The target is a helix-turn-helix transcriptional regulator from Ruminococcus.

Target sequence: MPAKKITANDVISKRLRSIRAGNDITQAKIAKRLSMTQTAVSRWERQFGTMNAEQIVTYCKIIGANPEEIFAEYCRERSVRR

Starting binder: NDFLDWMLVIIERMLGKLKDNPELYKRFSHIRRQVEELAKSPKNENQEEQVDKLTDQLEKLMEKGWKYEKEKKKEKKKQ

In silico complex, binder last:
Amino acid sequence: MPAKKITANDVISKRLRSIRAGNDITQAKIAKRLSMTQTAVSRWERQFGTMNAEQIVTYCKIIGANPEEIFAEYCRERSVRR
Amino acid sequence: NDFLDWMLVIIERMLGKLKDNPELYKRFSHIRRQVEELAKSPKNENQEEQVDKLTDQLEKLMEKGWKYEKEKKKEKKKQ
Repeated sequence: MPAKKITANDVISKRLRSIRAGNDITQAKIAKRLSMTQTAVSRWERQFGTMNAEQIVTYCKIIGANPEEIFAEYCRERSVRR
Repeated sequence: NDFLDWMLVIIERMLGKLKDNPELYKRFSHIRRQVEELAKSPKNENQEEQVDKLTDQLEKLMEKGWKYEKEKKKEKKKQ
């Protein structure tokens, strides 16, 4: 992984963390609701690319993000980094 | 494959919101079919270009879908 390059996945990971924190939702609350460990939730948030499509939608809905808007942001970041 | 799967999930969500708009529903359904066909195809040298083209089309169509949703909410408030 290039140490100095920011990927589309990195941008979205940061975006999701900002939304979750801005809505006062803790990773512990998410972990409890999804029957996951807090460590697993932390990994999803730090490494957006490790989630599959259904997990992304589920995570977005829990943190109060619009899954369609996140998809659109990802596409713009992906396009720029071509 | 993972990105194509994400596109399909997003399209399904848009279709669920647009059942009362046949024109937009038809356009999303068309893109859905193209993505499904691409997902079934063996990987080839043109796949990235095809994915990029469909992605651009979907992005534009999603903007139209969101505008329709906002207009629909405005009309309900006037009632």

All structures and binding effects described here are predicted by computer, and none has been measured.

Problem: What does D52→N, in helix 3, do to the starting binder?

Solution: The modelled interface improves. Aspartate forms salt bridges with target R78 and R82, while asparagine hydrogen-bonds to R78 and still rests against R82. A neutral polar group apparently suffices here, though the contacts don't explain why it does better. This candidate becomes the parent, the design on which further mutations are made.

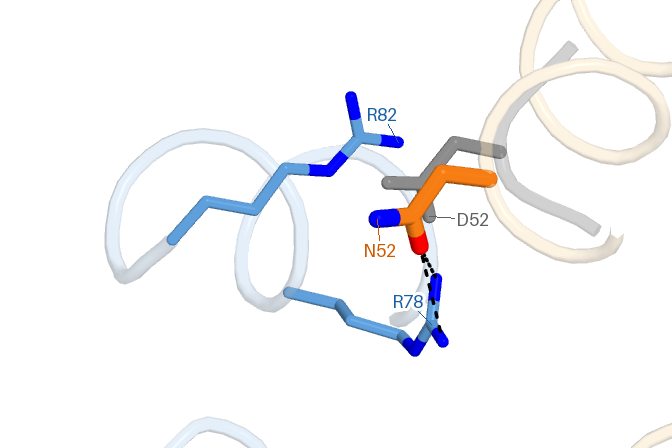
D52→N beside target R78 and R82, with the old side chain gray, the new one orange and target residues blue. Here and below, any dashes link polar atoms that lie close in one sampled model; the text counts only contacts that most of the models share.

Problem: How does the parent respond to F3→D + D5→M + N52→D + T55→E?

Solution: Its modelled interface deteriorates sharply. Binder D3 and E55 both form salt bridges with target R78, but position 3, in helix 1, loses its aromatic contact with target F71. Putting a charge beside that hydrophobic surface may be the cost, although the mutations aren't tested separately.

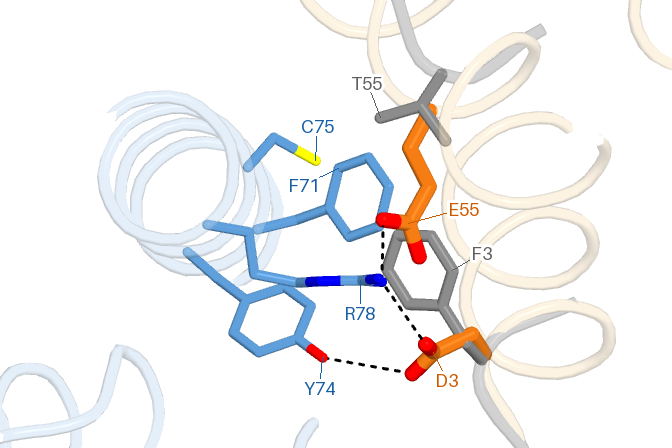
F3→D and T55→E with target F71, Y74, C75 and R78.

Problem: What about D5→E + M7→Y + D56→N + L58→I?

Solution: The modelled interface deteriorates badly. The binder's new Y7 reaches target Y74 as well as F71, while its F3 loses target F71 and R78 and meets F48 and G49, which suggests crowding between rings. In helix 3, position 56 trades a salt bridge with target R82 for a hydrogen bond to S79.

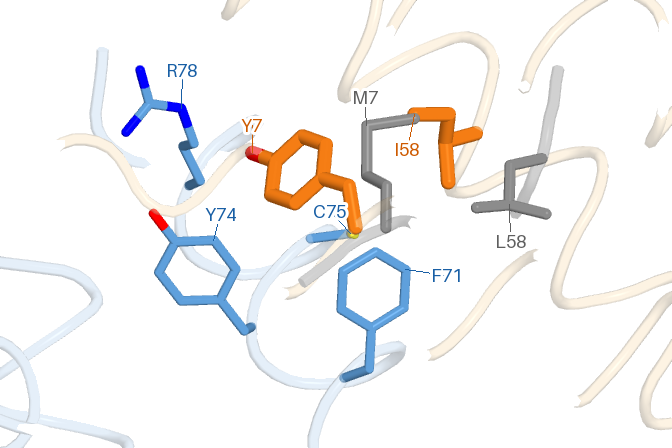
M7→Y and L58→I with target F71, Y74, C75 and R78.

Problem: Where does F3→L + W6→F + K26→S + N52→D lead?

Solution: The modelled interface deteriorates. The smaller L3 and F6 reach new target residues, including A8 and I12, but binder R13 loses target V57 and binder T55 loses target C75. The binder may be settling differently, gaining one patch at another's expense. Position 26, in helix 2, has no stable contact either way.

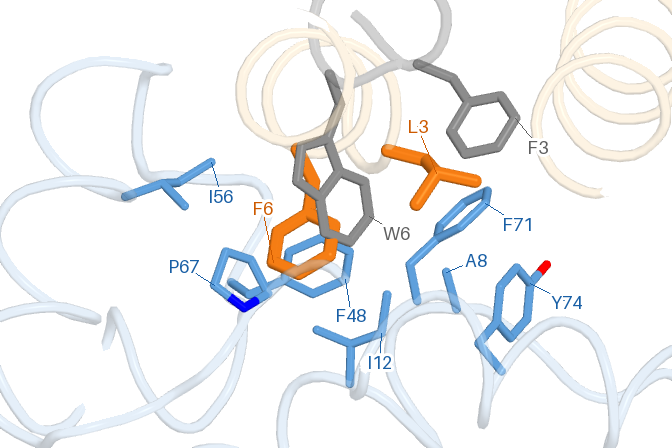
W6→F and F3→L with target A8, I12, F48, I56, P67, F71 and Y74.

Problem: What does D5→E do on its own?

Solution: The modelled interface is essentially unchanged, and the parent stays. Either acid only grazes target A53, so the extra length probably has little to act on.

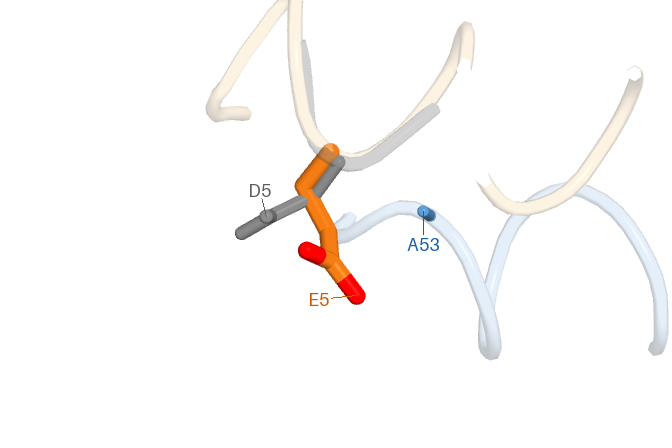
D5→E beside target A53.

Problem: How does T55→M fare in helix 3?

Solution: This candidate's modelled interface deteriorates. Methionine keeps threonine's contact with target C75 and adds R78, while binder I10 loses target P67. A greasy side chain may be a poor partner for the arginine, even when it is long enough to touch it.

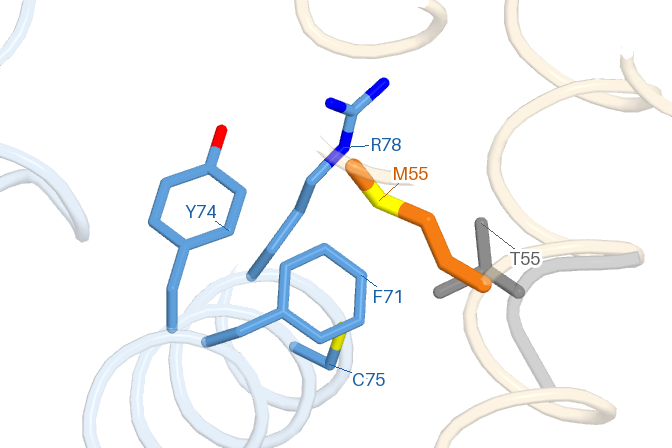
T55→M with target F71, Y74, C75 and R78.

Problem: What comes of F3→I + W6→F + N52→D + D56→E?

Solution: A large deterioration in the modelled interface. Binder position 3 loses target F71, and position 6 loses target F48 and A53. Glutamate at 56 keeps aspartate's charge but not its salt bridge with target R82. Thinner hydrophobic packing and the missing charge pair could both contribute.

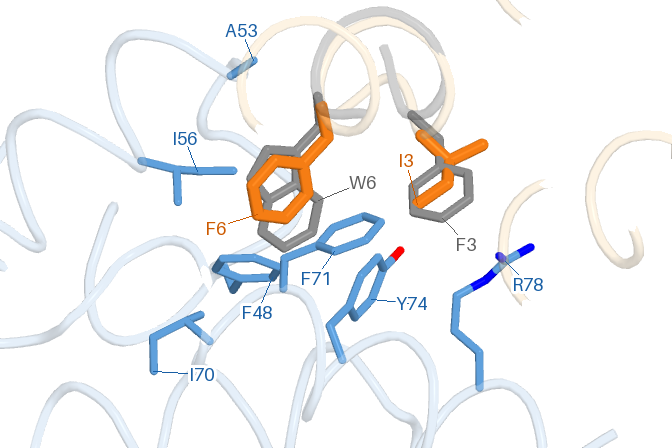
W6→F and F3→I with target F48, A53, I56, I70, F71, Y74 and R78.

Problem: What happens with W6→Y + N52→E + D56→Q + E59→Y?

Solution: The modelled interface deteriorates steeply. Tyrosine at 6 lacks tryptophan's contact with target F48 and brings a hydroxyl to a largely nonpolar patch. Binder positions 52 and 56 give up their polar bonds to target R78 and R82. The new Y59 touches target A72 and hydrogen-bonds to R76, evidently too little to compensate.

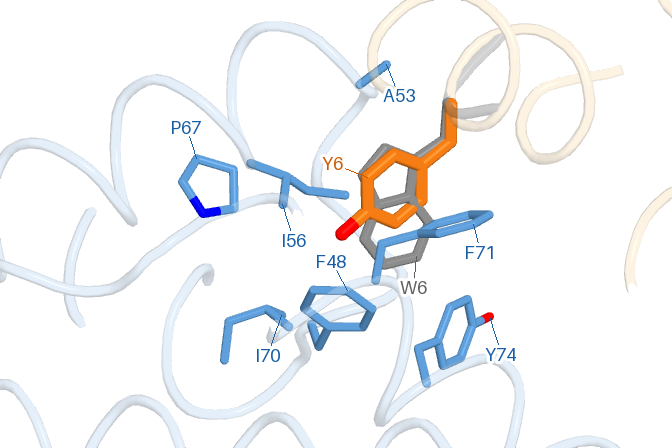
W6→Y with target F48, A53, I56, P67, I70, F71 and Y74.

Problem: How does K17→E + V51→L + D56→S + L58→T compare with the parent?

Solution: The modelled interface deteriorates greatly. Reversing the charge at binder position 17 removes its salt bridge with target E68, and serine at 56 drops the one with target R82. Target F71 now meets the more polar binder T58 and loses binder M62. Charge pairing and packing probably both suffer.

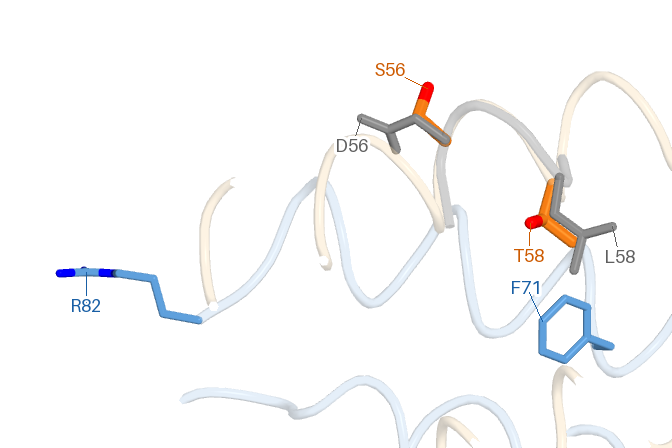
L58→T and D56→S with target F71 and R82.

Problem: What is the effect of D56→Q alone?

Solution: With this single mutation, the modelled interface deteriorates. Aspartate pairs with target R82, whereas neutral glutamine finds no lasting partner. Binder N52 also stops packing against that arginine, which pairs with binder E48 instead. The original salt bridge appears to be worth more than its replacement.

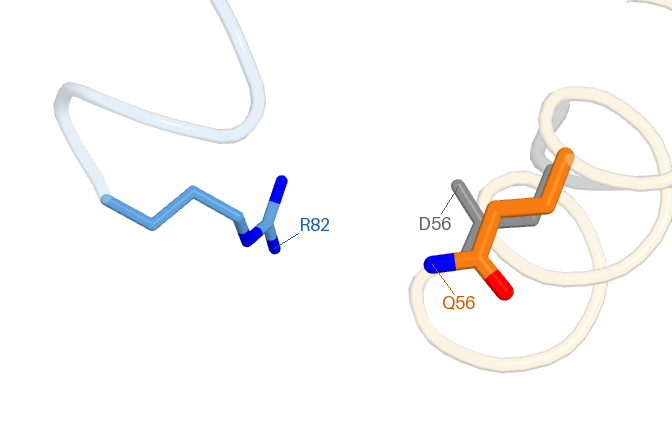
D56→Q beside target R82.

Problem: And M14→V, in helix 1?

Solution: The modelled interface holds about level, so the parent is kept. Methionine lies against target E68 and the shorter valine hardly reaches it, suggesting that this contact contributes little.

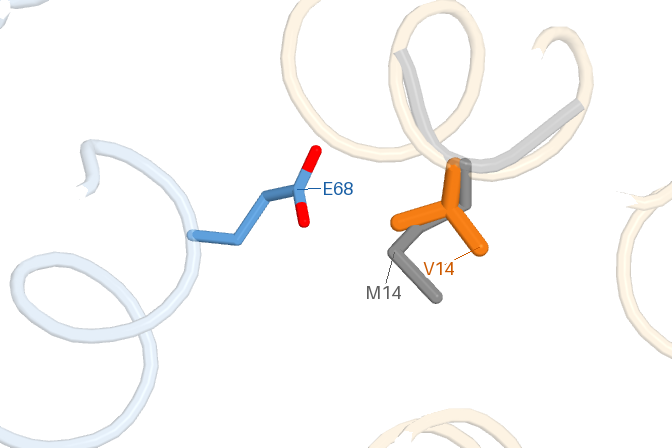
M14→V beside target E68.

Problem: What follows from V9→A + I10→A + R13→Q + E59→I?

Solution: The modelled interface deteriorates severely, and the binder can't be placed reliably. In the parent, V9 touches target A53, I10 covers target P67, E68 and F71, and R13 forms a salt bridge with target E68. Trimming the hydrophobic side chains and removing that charge plausibly undermines helix 1's grip.

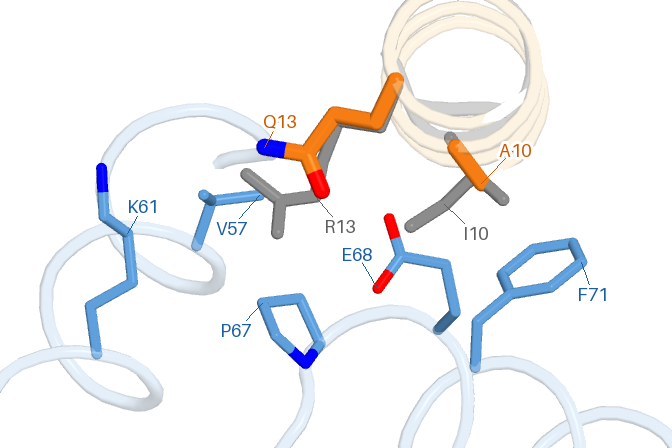
R13→Q and I10→A laid onto the parent's pose, with target V57, K61, P67, E68 and F71.

Problem: What does adding a hydroxyl with F3→Y do?

Solution: It makes the modelled interface deteriorate. Both rings lie against target F71, Y74 and R78, so the contacts don't account for the difference. One possibility is that the hydroxyl sheds water without gaining a hydrogen bond in return.

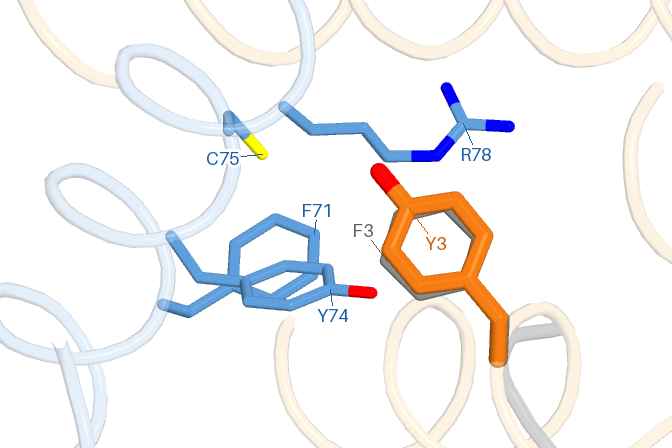
F3→Y with target F71, Y74, C75 and R78.

Problem: How does F3→Y + I10→K + R13→F + K17→S turn out?

Solution: The modelled interface deteriorates drastically, leaving no trustworthy pose. The parent's R13 and K17 both pair with target E68, and neither replacement is charged. Lysine at 10 meanwhile puts a charge where isoleucine meets target P67 and F71. These changes likely add to the cost of tyrosine at 3.

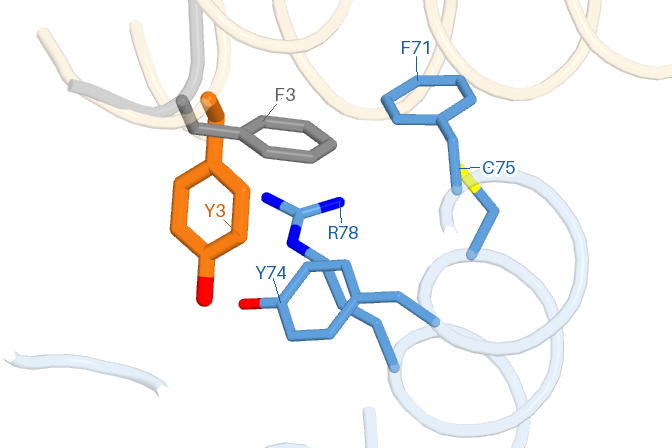
F3→Y laid onto the parent's pose, with target F71, Y74, C75 and R78.

Problem: What if the candidate carries W6→S + V9→A + D56→G + M62→E?

Solution: Its modelled interface deteriorates heavily, and its position on the target is uncertain. Serine presumably can't fill tryptophan's place among target F48, A53, I56, F71 and Y74. Glycine removes the acid that pairs with target R82, and glutamate at 62 would face the like-charged target E68.

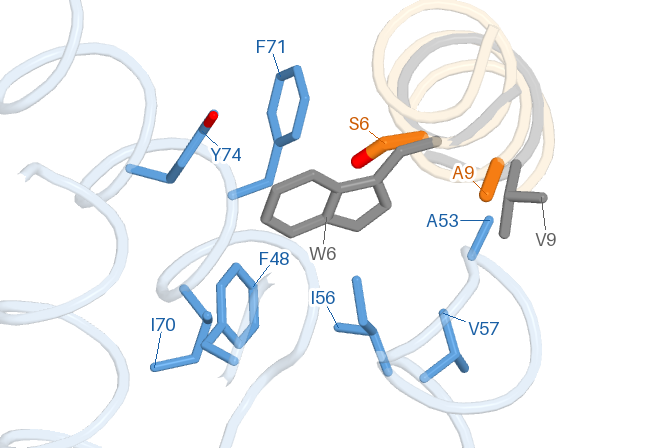
W6→S and V9→A laid onto the parent's pose, with target F48, A53, I56, V57, I70, F71 and Y74.

Problem: Where does V9→T + I10→M + T55→E + M62→V take the design?

Solution: The modelled interface improves, making this candidate the parent. Binder positions 9, 10 and 62 keep their partners. Glutamate at 55 retains target C75 and adds salt bridges with R78 and R82, while binder E63 gains one with target R76 and binder N52 loses its hydrogen bond to target R78. Better charge pairing is a plausible cause, but T55→E is never tested alone and also appears in a much poorer candidate.

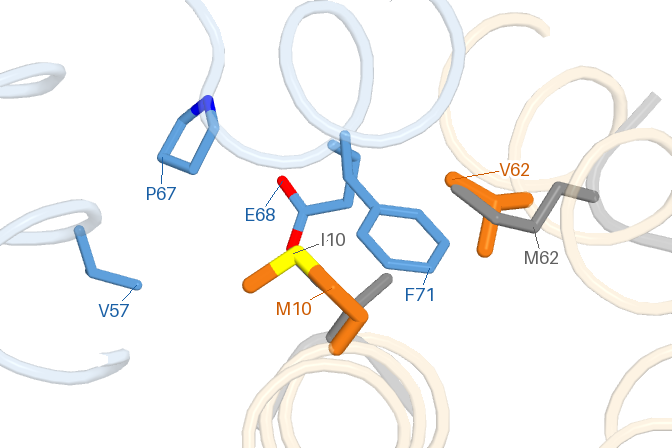
I10→M and M62→V with target V57, P67, E68 and F71.

Problem: What does N1→M + F3→L + W6→F + W66→I do to this parent?

Solution: The modelled interface improves, and all four mutations are carried forward. Where asparagine has no stable contact, the binder's N-terminal M1 settles against target F48, G49 and Y74, with a backbone hydrogen bond to G49. Binder F6 and I66 keep the tryptophans' partners, L3 only brushes the target, and binder K70 gains a salt bridge with target E69. Since F3→L + W6→F also occurs in an earlier, poorer candidate, its value may depend on context, perhaps on M1 covering the neighbouring surface.

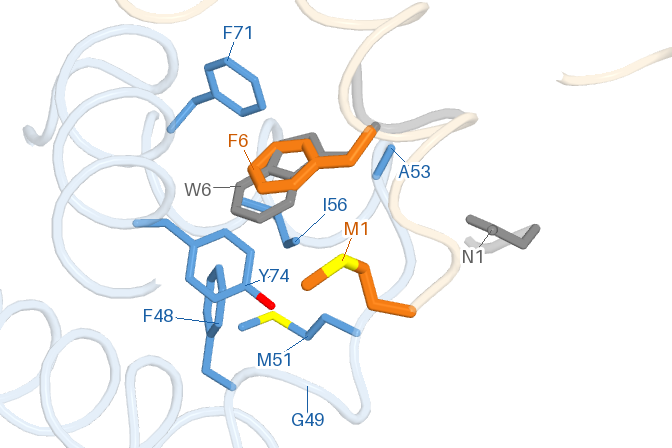
W6→F and N1→M with target F48, G49, M51, A53, I56, F71 and Y74.

Problem: How does D5→K + M10→Q + R13→Y + L58→G fare?

Solution: The modelled interface deteriorates sharply, with no dependable placement of the binder. The parent's M10 and L58 both cover target F71, a job for which polar glutamine and tiny glycine seem ill suited. Tyrosine also can't reproduce arginine's salt bridge with target E68.

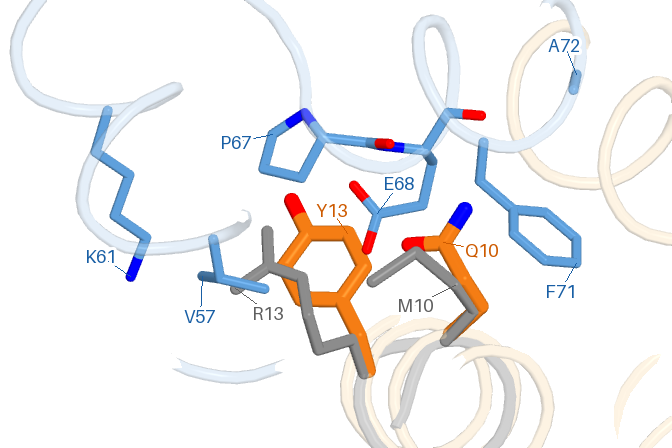
R13→Y and M10→Q laid onto the parent's pose, with target V57, K61, P67, E68, F71 and A72.

Problem: What results from K17→V + E55→D + V62→I + E63→R?

Solution: A severe deterioration of the modelled interface, and no convincing pose. Judging from the parent, valine removes a salt bridge with target E68, aspartate shortens the reach toward target R78 and R82, and arginine at 63 would face the positive target R76. Any of these could contribute.

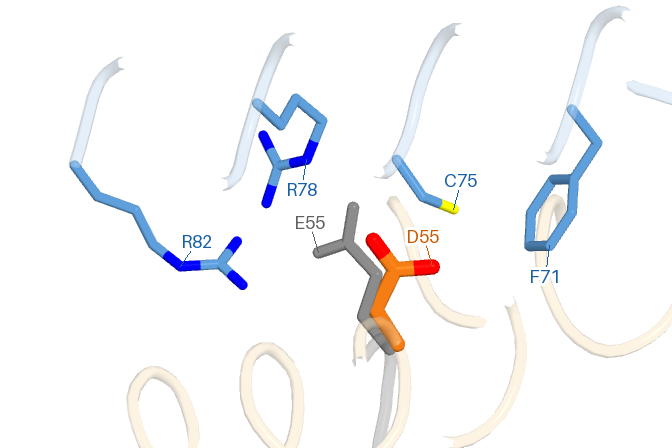
E55→D laid onto the parent's pose, with target F71, C75, R78 and R82.

The best design overall carries N1→M + F3→L + W6→F + V9→T + I10→M + D52→N + T55→E + M62→V + W66→I. Its modelled interface is greatly improved over the start and is predicted with confidence.

Final binder: MDLLDFMLTMIERMLGKLKDNPELYKRFSHIRRQVEELAKSPKNENQEEQVNKLEDQLEKLVEKGIKYEKEKKKEKKKQ

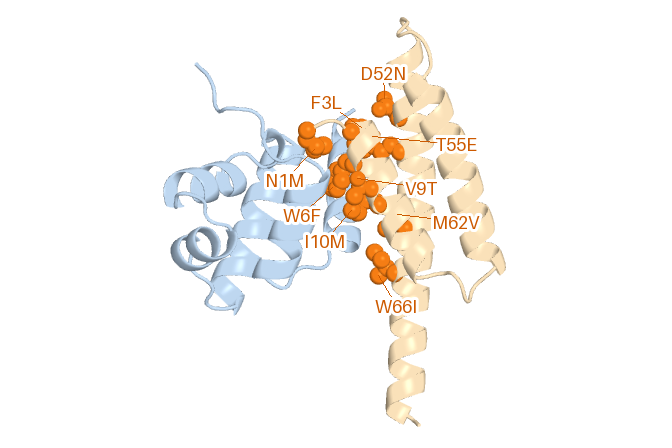
The final complex, with the target pale blue, the binder pale orange and side chains that differ from the start as orange spheres.

The predictions favor a binder that covers the target's hydrophobic surface around F48, I56, F71 and Y74. That means phenylalanine or tryptophan at binder position 6, and nonpolar side chains at 7, 10, 58 and 62 around target F71. At binder position 3, phenylalanine is preferred to tyrosine, while leucine is accommodated in the design with methionine at 1.

Around this core, they favor complementary charges. Binder R13 and K17 pair with target E68, and binder K70 with target E69. Acids at binder positions 55, 56, 59 and 63 meet the target's R76, R78 and R82, with the most direct evidence for aspartate at 56. Position 52 is the exception, where neutral asparagine does better than aspartate.

Conservative mutations at binder positions 5 and 14 make little predicted difference. The things to avoid, judging mostly from combined mutations, are tiny or strongly polar side chains in the hydrophobic core, and removing or reversing the charges that face target E68 and R76 or the aspartate at binder position 56.